# Mutating an antibody Fv against a DUF1883 domain-containing protein

The surface this antibody covers on its target, a DUF1883 domain-containing protein, is a set of beta strands and adjoining loops that mixes aromatic rings with charged side chains. All structures and binding effects below come from computation, not experiment.

Target sequence: MKFVHQREHLNEDDLVVIECSRTCNIRLMNDANFRSFKNGGRHTYHGGAFDRFPAKITVPSSGFWNITIDTVGRKPDKDPGHKPTFSHSIKIVRRSPSQLR

Starting Fv: VH: EVQLVESGGDLVKPGGSLKLSCAASGFTFSIHAMSWVRQTPDKRLEWVATITDDGSSTYYPDTVKGRFTISRDNAKNTLYLQMSSLKSEDTAMYYCTRIQLLYEVPTQIFKYWGQGTSVTVSS VL: NIMMTQSPSSLAVSAGEKVTMNCKSSQSLFNSKLNRNLLAWYQQKPGQSPKLLIYWASFLQSGVPDRFTGSGSGTDFTLTISSVQTEDLAVYYCHQGLGYDTSTFGGGTKLEIK

Predicted starting complex, target first:
Amino acid sequence: MKFVHQREHLNEDDLVVIECSRTCNIRLMNDANFRSFKNGGRHTYHGGAFDRFPAKITVPSSGFWNITIDTVGRKPDKDPGHKPTFSHSIKIVRRSPSQLR
Amino acid sequence: EVQLVESGGDLVKPGGSLKLSCAASGFTFSIHAMSWVRQTPDKRLEWVATITDDGSSTYYPDTVKGRFTISRDNAKNTLYLQMSSLKSEDTAMYYCTRIQLLYEVPTQIFKYWGQGTSVTVSS
Amino acid sequence: NIMMTQSPSSLAVSAGEKVTMNCKSSQSLFNSKLNRNLLAWYQQKPGQSPKLLIYWASFLQSGVPDRFTGSGSGTDFTLTISSVQTEDLAVYYCHQGLGYDTSTFGGGTKLEIK
Repeated sequence: MKFVHQREHLNEDDLVVIECSRTCNIRLMNDANFRSFKNGGRHTYHGGAFDRFPAKITVPSSGFWNITIDTVGRKPDKDPGHKPTFSHSIKIVRRSPSQLR
Repeated sequence: EVQLVESGGDLVKPGGSLKLSCAASGFTFSIHAMSWVRQTPDKRLEWVATITDDGSSTYYPDTVKGRFTISRDNAKNTLYLQMSSLKSEDTAMYYCTRIQLLYEVPTQIFKYWGQGTSVTVSS
Repeated sequence: NIMMTQSPSSLAVSAGEKVTMNCKSSQSLFNSKLNRNLLAWYQQKPGQSPKLLIYWASFLQSGVPDRFTGSGSGTDFTLTISSVQTEDLAVYYCHQGLGYDTSTFGGGTKLEIK
């Protein structure tokens, strides 16, 4: 399965901000769930299908997270142009600069 | 560290008014919807009000609609609850809560709670 | 208007025992867009504010011990503590938050440790 993937260490309540050129599936997964996802197995995640952007998800706990974006099973956006292309951005907004515990 | 600190609770007479405040720190206040939840003396929890991240929409149960107004000042990281026409059944501990943003549709999961501020309405 | 009913209202157990408590809603809490049951459990220890334990019926909040398990779907939900510890003395509330315009807590289950 073709997908965008970025692994980041994130802290609880960091904000993941995503732009996509079309409706997409956005998932935050720990390493174990990401391995299951890659292998076509059962996995849990935070996120889901997004059709409005920027898409915003807060990180549920501190640790390494796998951010994935794909368009599997999604219709192109209403005005995709003649040759619809997929483009994206992933931005991490760290919560308050103070030390987190 | 996420902190929510309520203030402004007091003893008031029926028919009176009171304004509660909640100072928020340790997170980006302006992107989170916020709520007030109260706990009555019999330990029941009751949702009181919700406001969207930008303050554009507010929501109330029928028990307080028309008497209570939730508001926020994102520049000051502060949530407010203006209460008027207070009744004895409004006696409770009032908690400021932050709604968790985990997905695109509005639902209420109260991830962080303050310590509460006590409101007593009695003659 | 969604009613949330918890049972039992109170119970007392010895440390190490398994505890199960139930929550029923007057209508389904399943949200098909999210593919999630929008049921949360909160713990309130004596003299403290409520604390989120479980969201989406079965997802454990960060920092919550894995002896806590949430299960159920639709209208019937269960909180289980596999081996109760003395620090688990609290009132446990279930809660629905289907939208910004609706939020209902159950009446609570008080857990005491013998």

Binder residues are marked HC (heavy chain) or LC (light chain), and unmarked residues belong to the target. Numbering is sequential along each chain, not an antibody scheme.

Initially, CDR-H3 lies against the target strand carrying Lys56 and Thr58, aromatic LC side chains gather around His46, and polar groups from both chains meet Glu12 and Asp13. Each step mutates the current lead, the best design so far.

Step 1. HC G26A changes a CDR-H1 glycine that grazes Arg95, and LC Y55T replaces a framework tyrosine that rests on His46 and hydrogen-bonds to it. Once both are in the sequence, predicted affinity is far lower. No reliable binding pose emerges. Losing the tyrosine ring is a plausible cause, but neither mutation is tested alone.

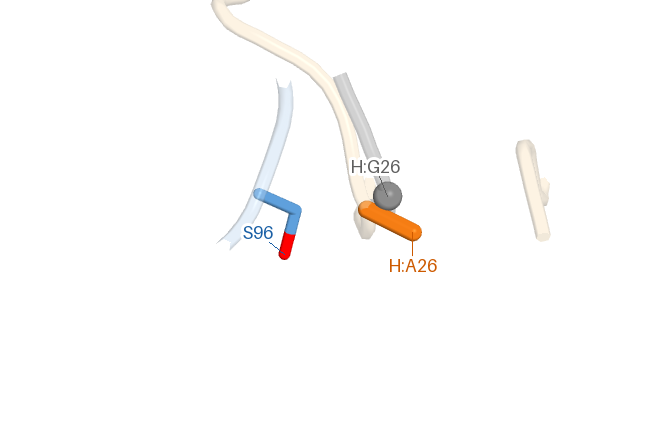
HC G26A near target Ser96, with the variant overlaid on the earlier pose (old side chain gray, new one orange, target residues blue). Dashes in these pictures mark polar contacts in a single prediction; the description keeps to bonds found in a majority of the models.

Step 2. HC G26Q replaces the same glycine beside Arg95. According to the prediction, the binder is about as good at holding the target, and the starting design remains the lead. Glutamine also only brushes Arg95, suggesting a peripheral position with room to spare.

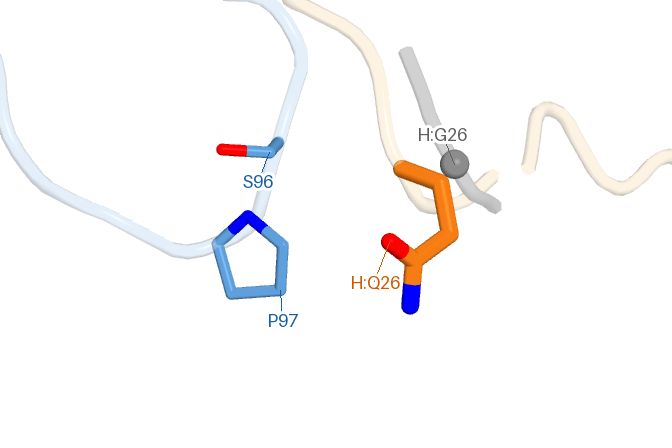
HC G26Q near target Ser96 and Pro97.

Step 3. HC R98N replaces the CDR-H3 arginine that forms a salt bridge with Asp13. The variant is a better predicted binder and becomes the current lead. Asparagine makes no lasting target contact, so the contacts do not explain the gain.

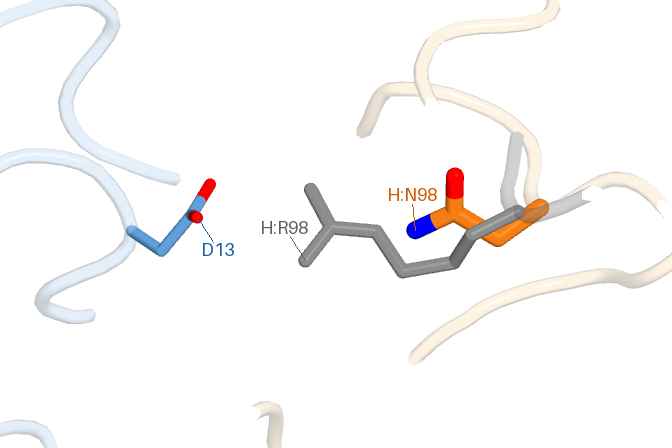
HC R98N beside target Asp13.

Step 4. LC R36Q alters a CDR-L1 arginine hydrogen-bonded to the Tyr45 backbone, and LC S62N a CDR-L2 serine lying against Ser61. Together they probably leave the Fv binding far less tightly, as modelled, and are dropped. Without a trustworthy pose, the cause is unclear.

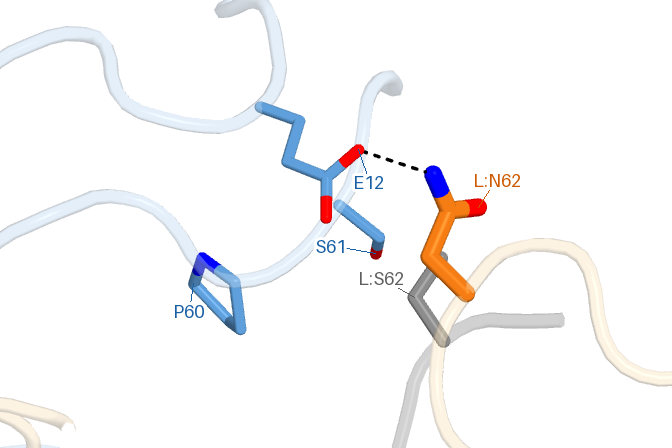
LC S62N with target Glu12, Pro60 and Ser61.

Step 5. LC S62N now comes alone, at the serine touching Ser61. Placed in the current lead, it seems to matter little for predicted binding and is not kept. Asparagine retains the Ser61 contact and adds a hydrogen bond to Glu12, a reminder that an extra bond need not bring a gain.

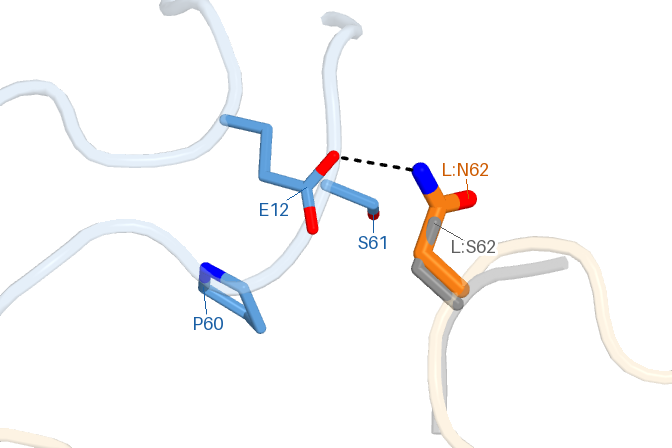
LC S62N beside target Glu12, Pro60 and Ser61.

Step 6. Here HC L102I and HC E104P are examined in CDR-H3. The leucine touches His46, while the glutamate lies against Phe50 and Arg52, close to the like-charged Asp51. Predicted binding is enhanced, and both are carried forward. Isoleucine settles on Gly47 and Phe50; proline keeps the glutamate's packing, and its backbone hydrogen-bonds to Arg52. New backbone-to-backbone bonds join HC Tyr103 to Lys56 and LC Lys33 to Ala49. Less repulsion and a stiffer, better-fitting loop may contribute, though the credit cannot be divided.

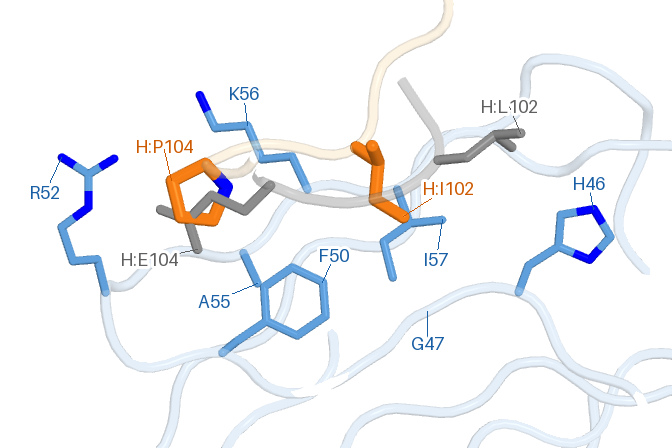
HC L102I and HC E104P with target His46, Gly47, Phe50, Arg52 and Lys56.

Step 7. HC Y112I replaces a CDR-H3 tyrosine that leans on Asp13 and hydrogen-bonds to it. With isoleucine in place, affinity is expected to be far lower, and the lead stands. The position loses steady target contact and HC Leu101 leaves Lys56. New contacts, HC Asp53 with Lys56 and HC Ile102 with Ile57, apparently cannot make up for the ring and hydroxyl.

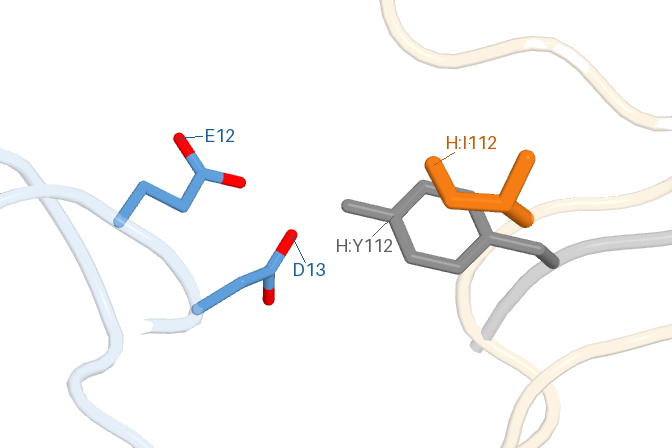
HC Y112I beside target Glu12 and Asp13.

Step 8. HC P104D replaces the proline on Phe50 and Arg52, and HC Q108E changes a CDR-H3 glutamine with no stable target partner. The prediction makes this variant much worse at holding the target, so it is discarded. The aspartate sits near Asp51, and HC Ile102 loses Gly47. Charge repulsion is a likely contributor, although neither mutation is isolated.

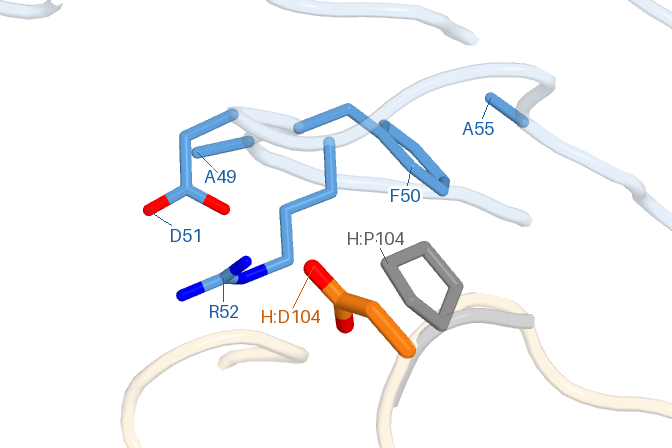
HC P104D with target Phe50, Asp51 and Arg52.

Step 9. HC P104I changes that same proline, while HC Y112D replaces the tyrosine bonded to Asp13. The variant is computed to be a far worse binder than the current lead, which stays. No dependable pose is found. An acid beside Asp13 and a looser loop could each be responsible.

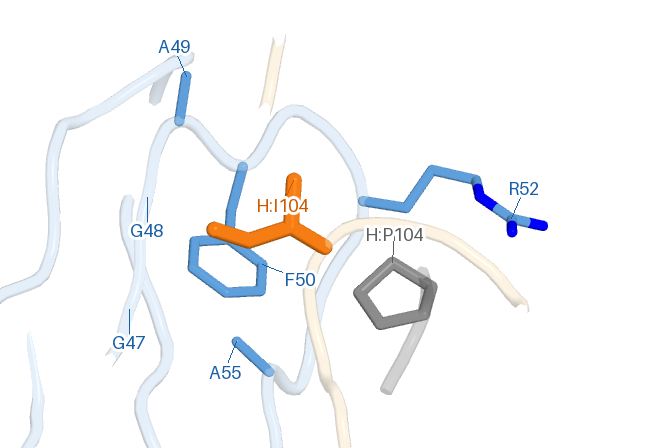
HC P104I overlaid on the earlier pose, near target Gly47, Phe50 and Arg52.

Step 10. HC Y112G removes the tyrosine side chain that meets Asp13. The modelled Fv probably binds much less tightly, and the mutation is dropped. Its placement on the target becomes uncertain. Together with step 7, this suggests a role for tyrosine that neither aliphatic bulk nor flexibility fills.

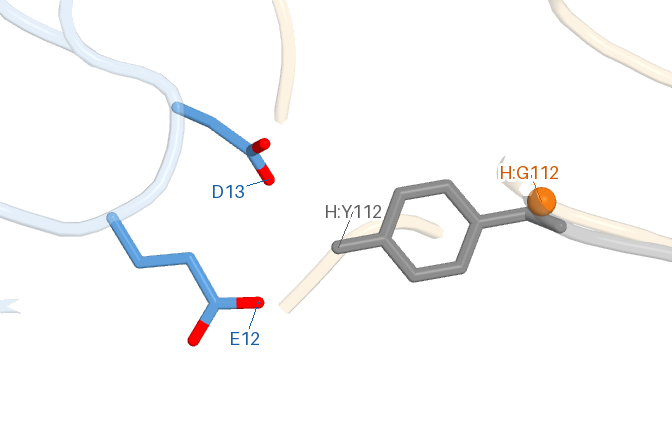
HC Y112G beside target Glu12 and Asp13.

Step 11. HC I102N replaces the isoleucine on Gly47 and Phe50, and LC F59N the CDR-L2 phenylalanine on Thr44 and His46. The pair seems strongly unfavorable to predicted binding and is not kept. Neither asparagine holds a contact, HC Leu101 loses its backbone pairing with Thr58, and HC Pro104 no longer rests on Arg52. One or both positions probably need a nonpolar surface.

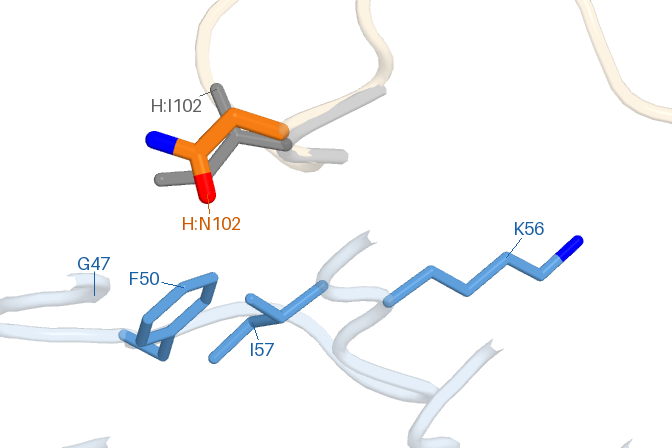
HC I102N with target Gly47, Phe50, Lys56 and Ile57.

Step 12. Here HC P104N alone is examined, at the proline contacting Phe50 and Arg52. Computed binding is greatly diminished, so proline stays. Asparagine keeps only Phe50. Although HC Tyr103 also reaches that ring, HC Ile102 loses Gly47 and Phe50, and LC Lys33 loses its bond to Ala49. Such spreading losses suggest that proline shapes the loop for its neighbors.

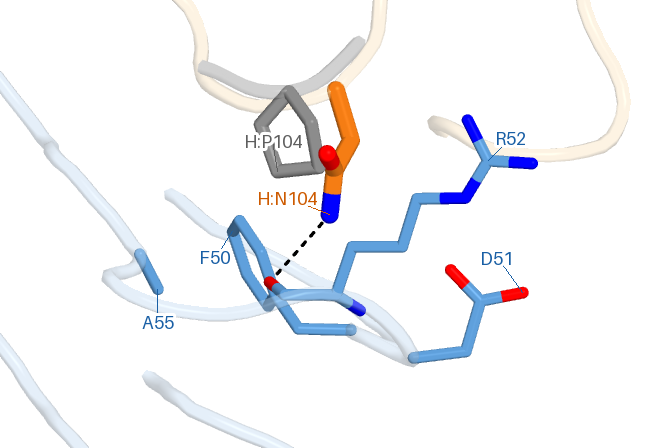
HC P104N with target Phe50, Asp51 and Arg52.

Step 13. HC I31P changes a CDR-H1 isoleucine touching Leu15, and LC Y55F takes the hydroxyl from the tyrosine bonded to His46. Once both are present, expected affinity is far lower, and the lead is unchanged. No convincing pose results. The missing hydroxyl or a proline-distorted loop might explain it.

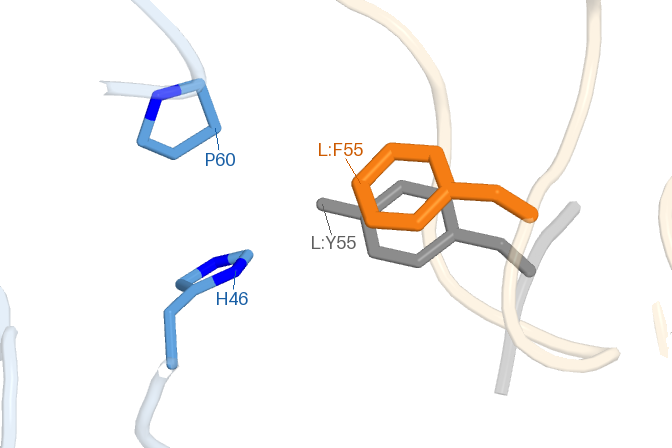
LC Y55F near target His46 and Pro60.

Step 14. HC N98R restores arginine where asparagine has no steady partner, and LC S62N replaces a serine now hydrogen-bonded to Glu12. According to the prediction, the pair holds the target better, giving a new lead. Arginine regains the Asp13 salt bridge, and asparagine bonds to Glu12 while nestling against it and Ser61; HC Ile31 loses Leu15. Given steps 3 and 5, the benefit may depend on the pairing or on the remodelled CDR-H3.

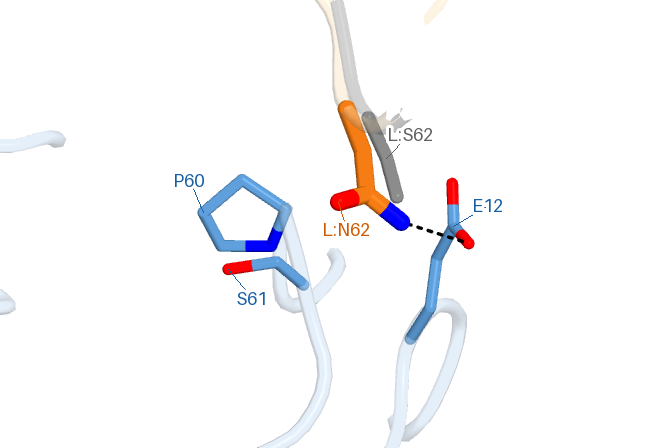
LC S62N near target Glu12, Pro60 and Ser61.

Step 15. HC Q108E puts a charge on the noncontacting glutamine, and LC N62S reverts the asparagine on Glu12 and Ser61. This variant is a far worse predicted binder and is set aside. Glutamate finds no partner, serine only skims Glu12, Pro60 and Ser61, and HC Leu101 loses its packing against Thr58, despite contacts gained elsewhere. Either the added charge or the shorter LC side chain could be at fault.

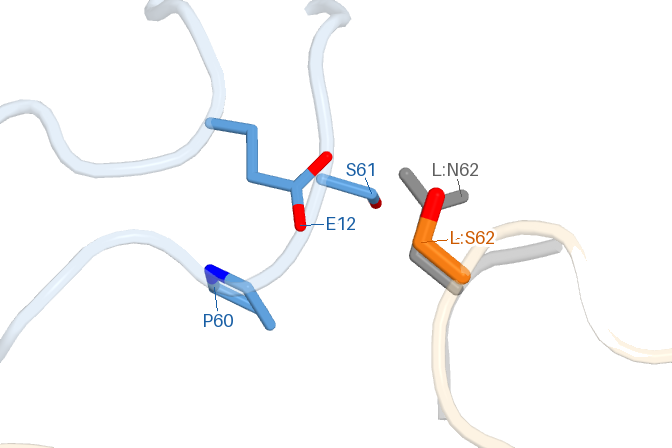
LC N62S near target Glu12, Pro60 and Ser61.

Step 16. LC R36Q replaces the arginine that lies against Tyr45 and bonds to its backbone. As modelled, the Fv probably binds more tightly, and this becomes the current lead. Glutamine keeps the backbone bond, and LC Asn35 gains a hydrogen bond to Tyr45, perhaps because its smaller neighbor leaves room. Both mutations of step 4 are now present, so their effect appears to depend on the CDR-H3 sequence.

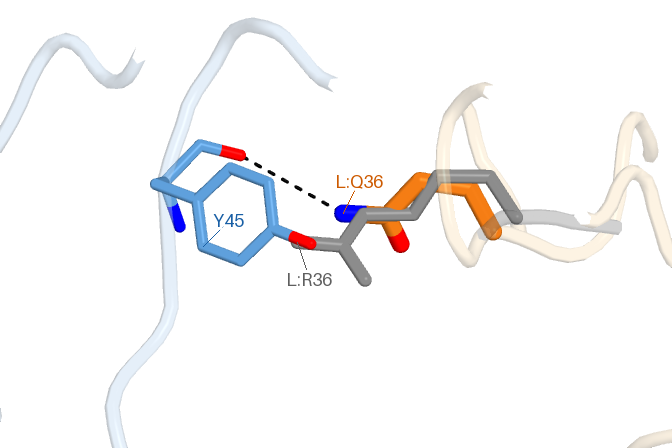
LC R36Q beside target Tyr45.

Step 17. LC N62I replaces the asparagine that bonds to Glu12 and touches Ser61. In the current lead it seems unfavorable to predicted binding, so asparagine stays. Isoleucine keeps Ser61 but lacks a polar group for Glu12. That loss likely outweighs new hydrogen bonds from HC Gly26 to Arg95 and HC Tyr112 to Glu12.

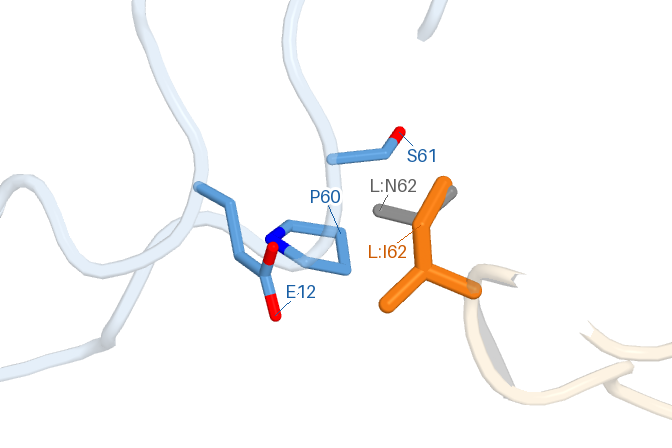
LC N62I near target Glu12, Pro60 and Ser61.

The best design is the lead from step 16, predicted to bind far better than the start, with a confidently modelled interface. It carries HC L102I, HC E104P, LC R36Q and LC S62N.

Final Fv: VH: EVQLVESGGDLVKPGGSLKLSCAASGFTFSIHAMSWVRQTPDKRLEWVATITDDGSSTYYPDTVKGRFTISRDNAKNTLYLQMSSLKSEDTAMYYCTRIQLIYPVPTQIFKYWGQGTSVTVSS VL: NIMMTQSPSSLAVSAGEKVTMNCKSSQSLFNSKLNQNLLAWYQQKPGQSPKLLIYWASFLQNGVPDRFTGSGSGTDFTLTISSVQTEDLAVYYCHQGLGYDTSTFGGGTKLEIK

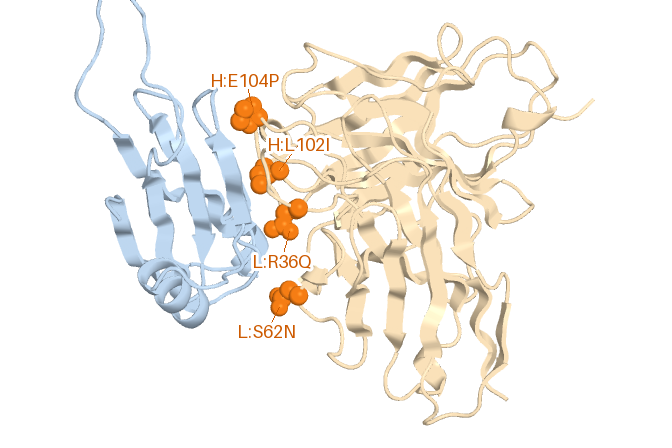
The final complex, with the target pale blue, the binder pale orange and side chains that differ from the start as orange spheres.

The predictions favor a CDR-H3 that pairs with the target's strand backbone, through HC Leu101 at Thr58 and HC Tyr103 at Lys56, and covers Phe50 with nonpolar HC Ile102 and rigid HC Pro104. Every lead surrounds His46 with aromatic LC Tyr55, LC Trp56 and LC Phe59. Tyrosine is strongly preferred to isoleucine or glycine at HC 112, even though it makes no steady contact in the final model.

Polar partners complete the favored interface: positive HC Arg98 and HC Lys111 at Asp13, LC Lys33 at Asp51, and the amides of LC Asn62 at Glu12 and of LC Asn35 and LC Gln36 at Tyr45. Preferences at HC 98, LC 36 and LC 62 shift with the surrounding sequence. The predictions argue against adding acids to CDR-H3, replacing its proline, or trading the interface's aromatic and nonpolar side chains for small polar ones.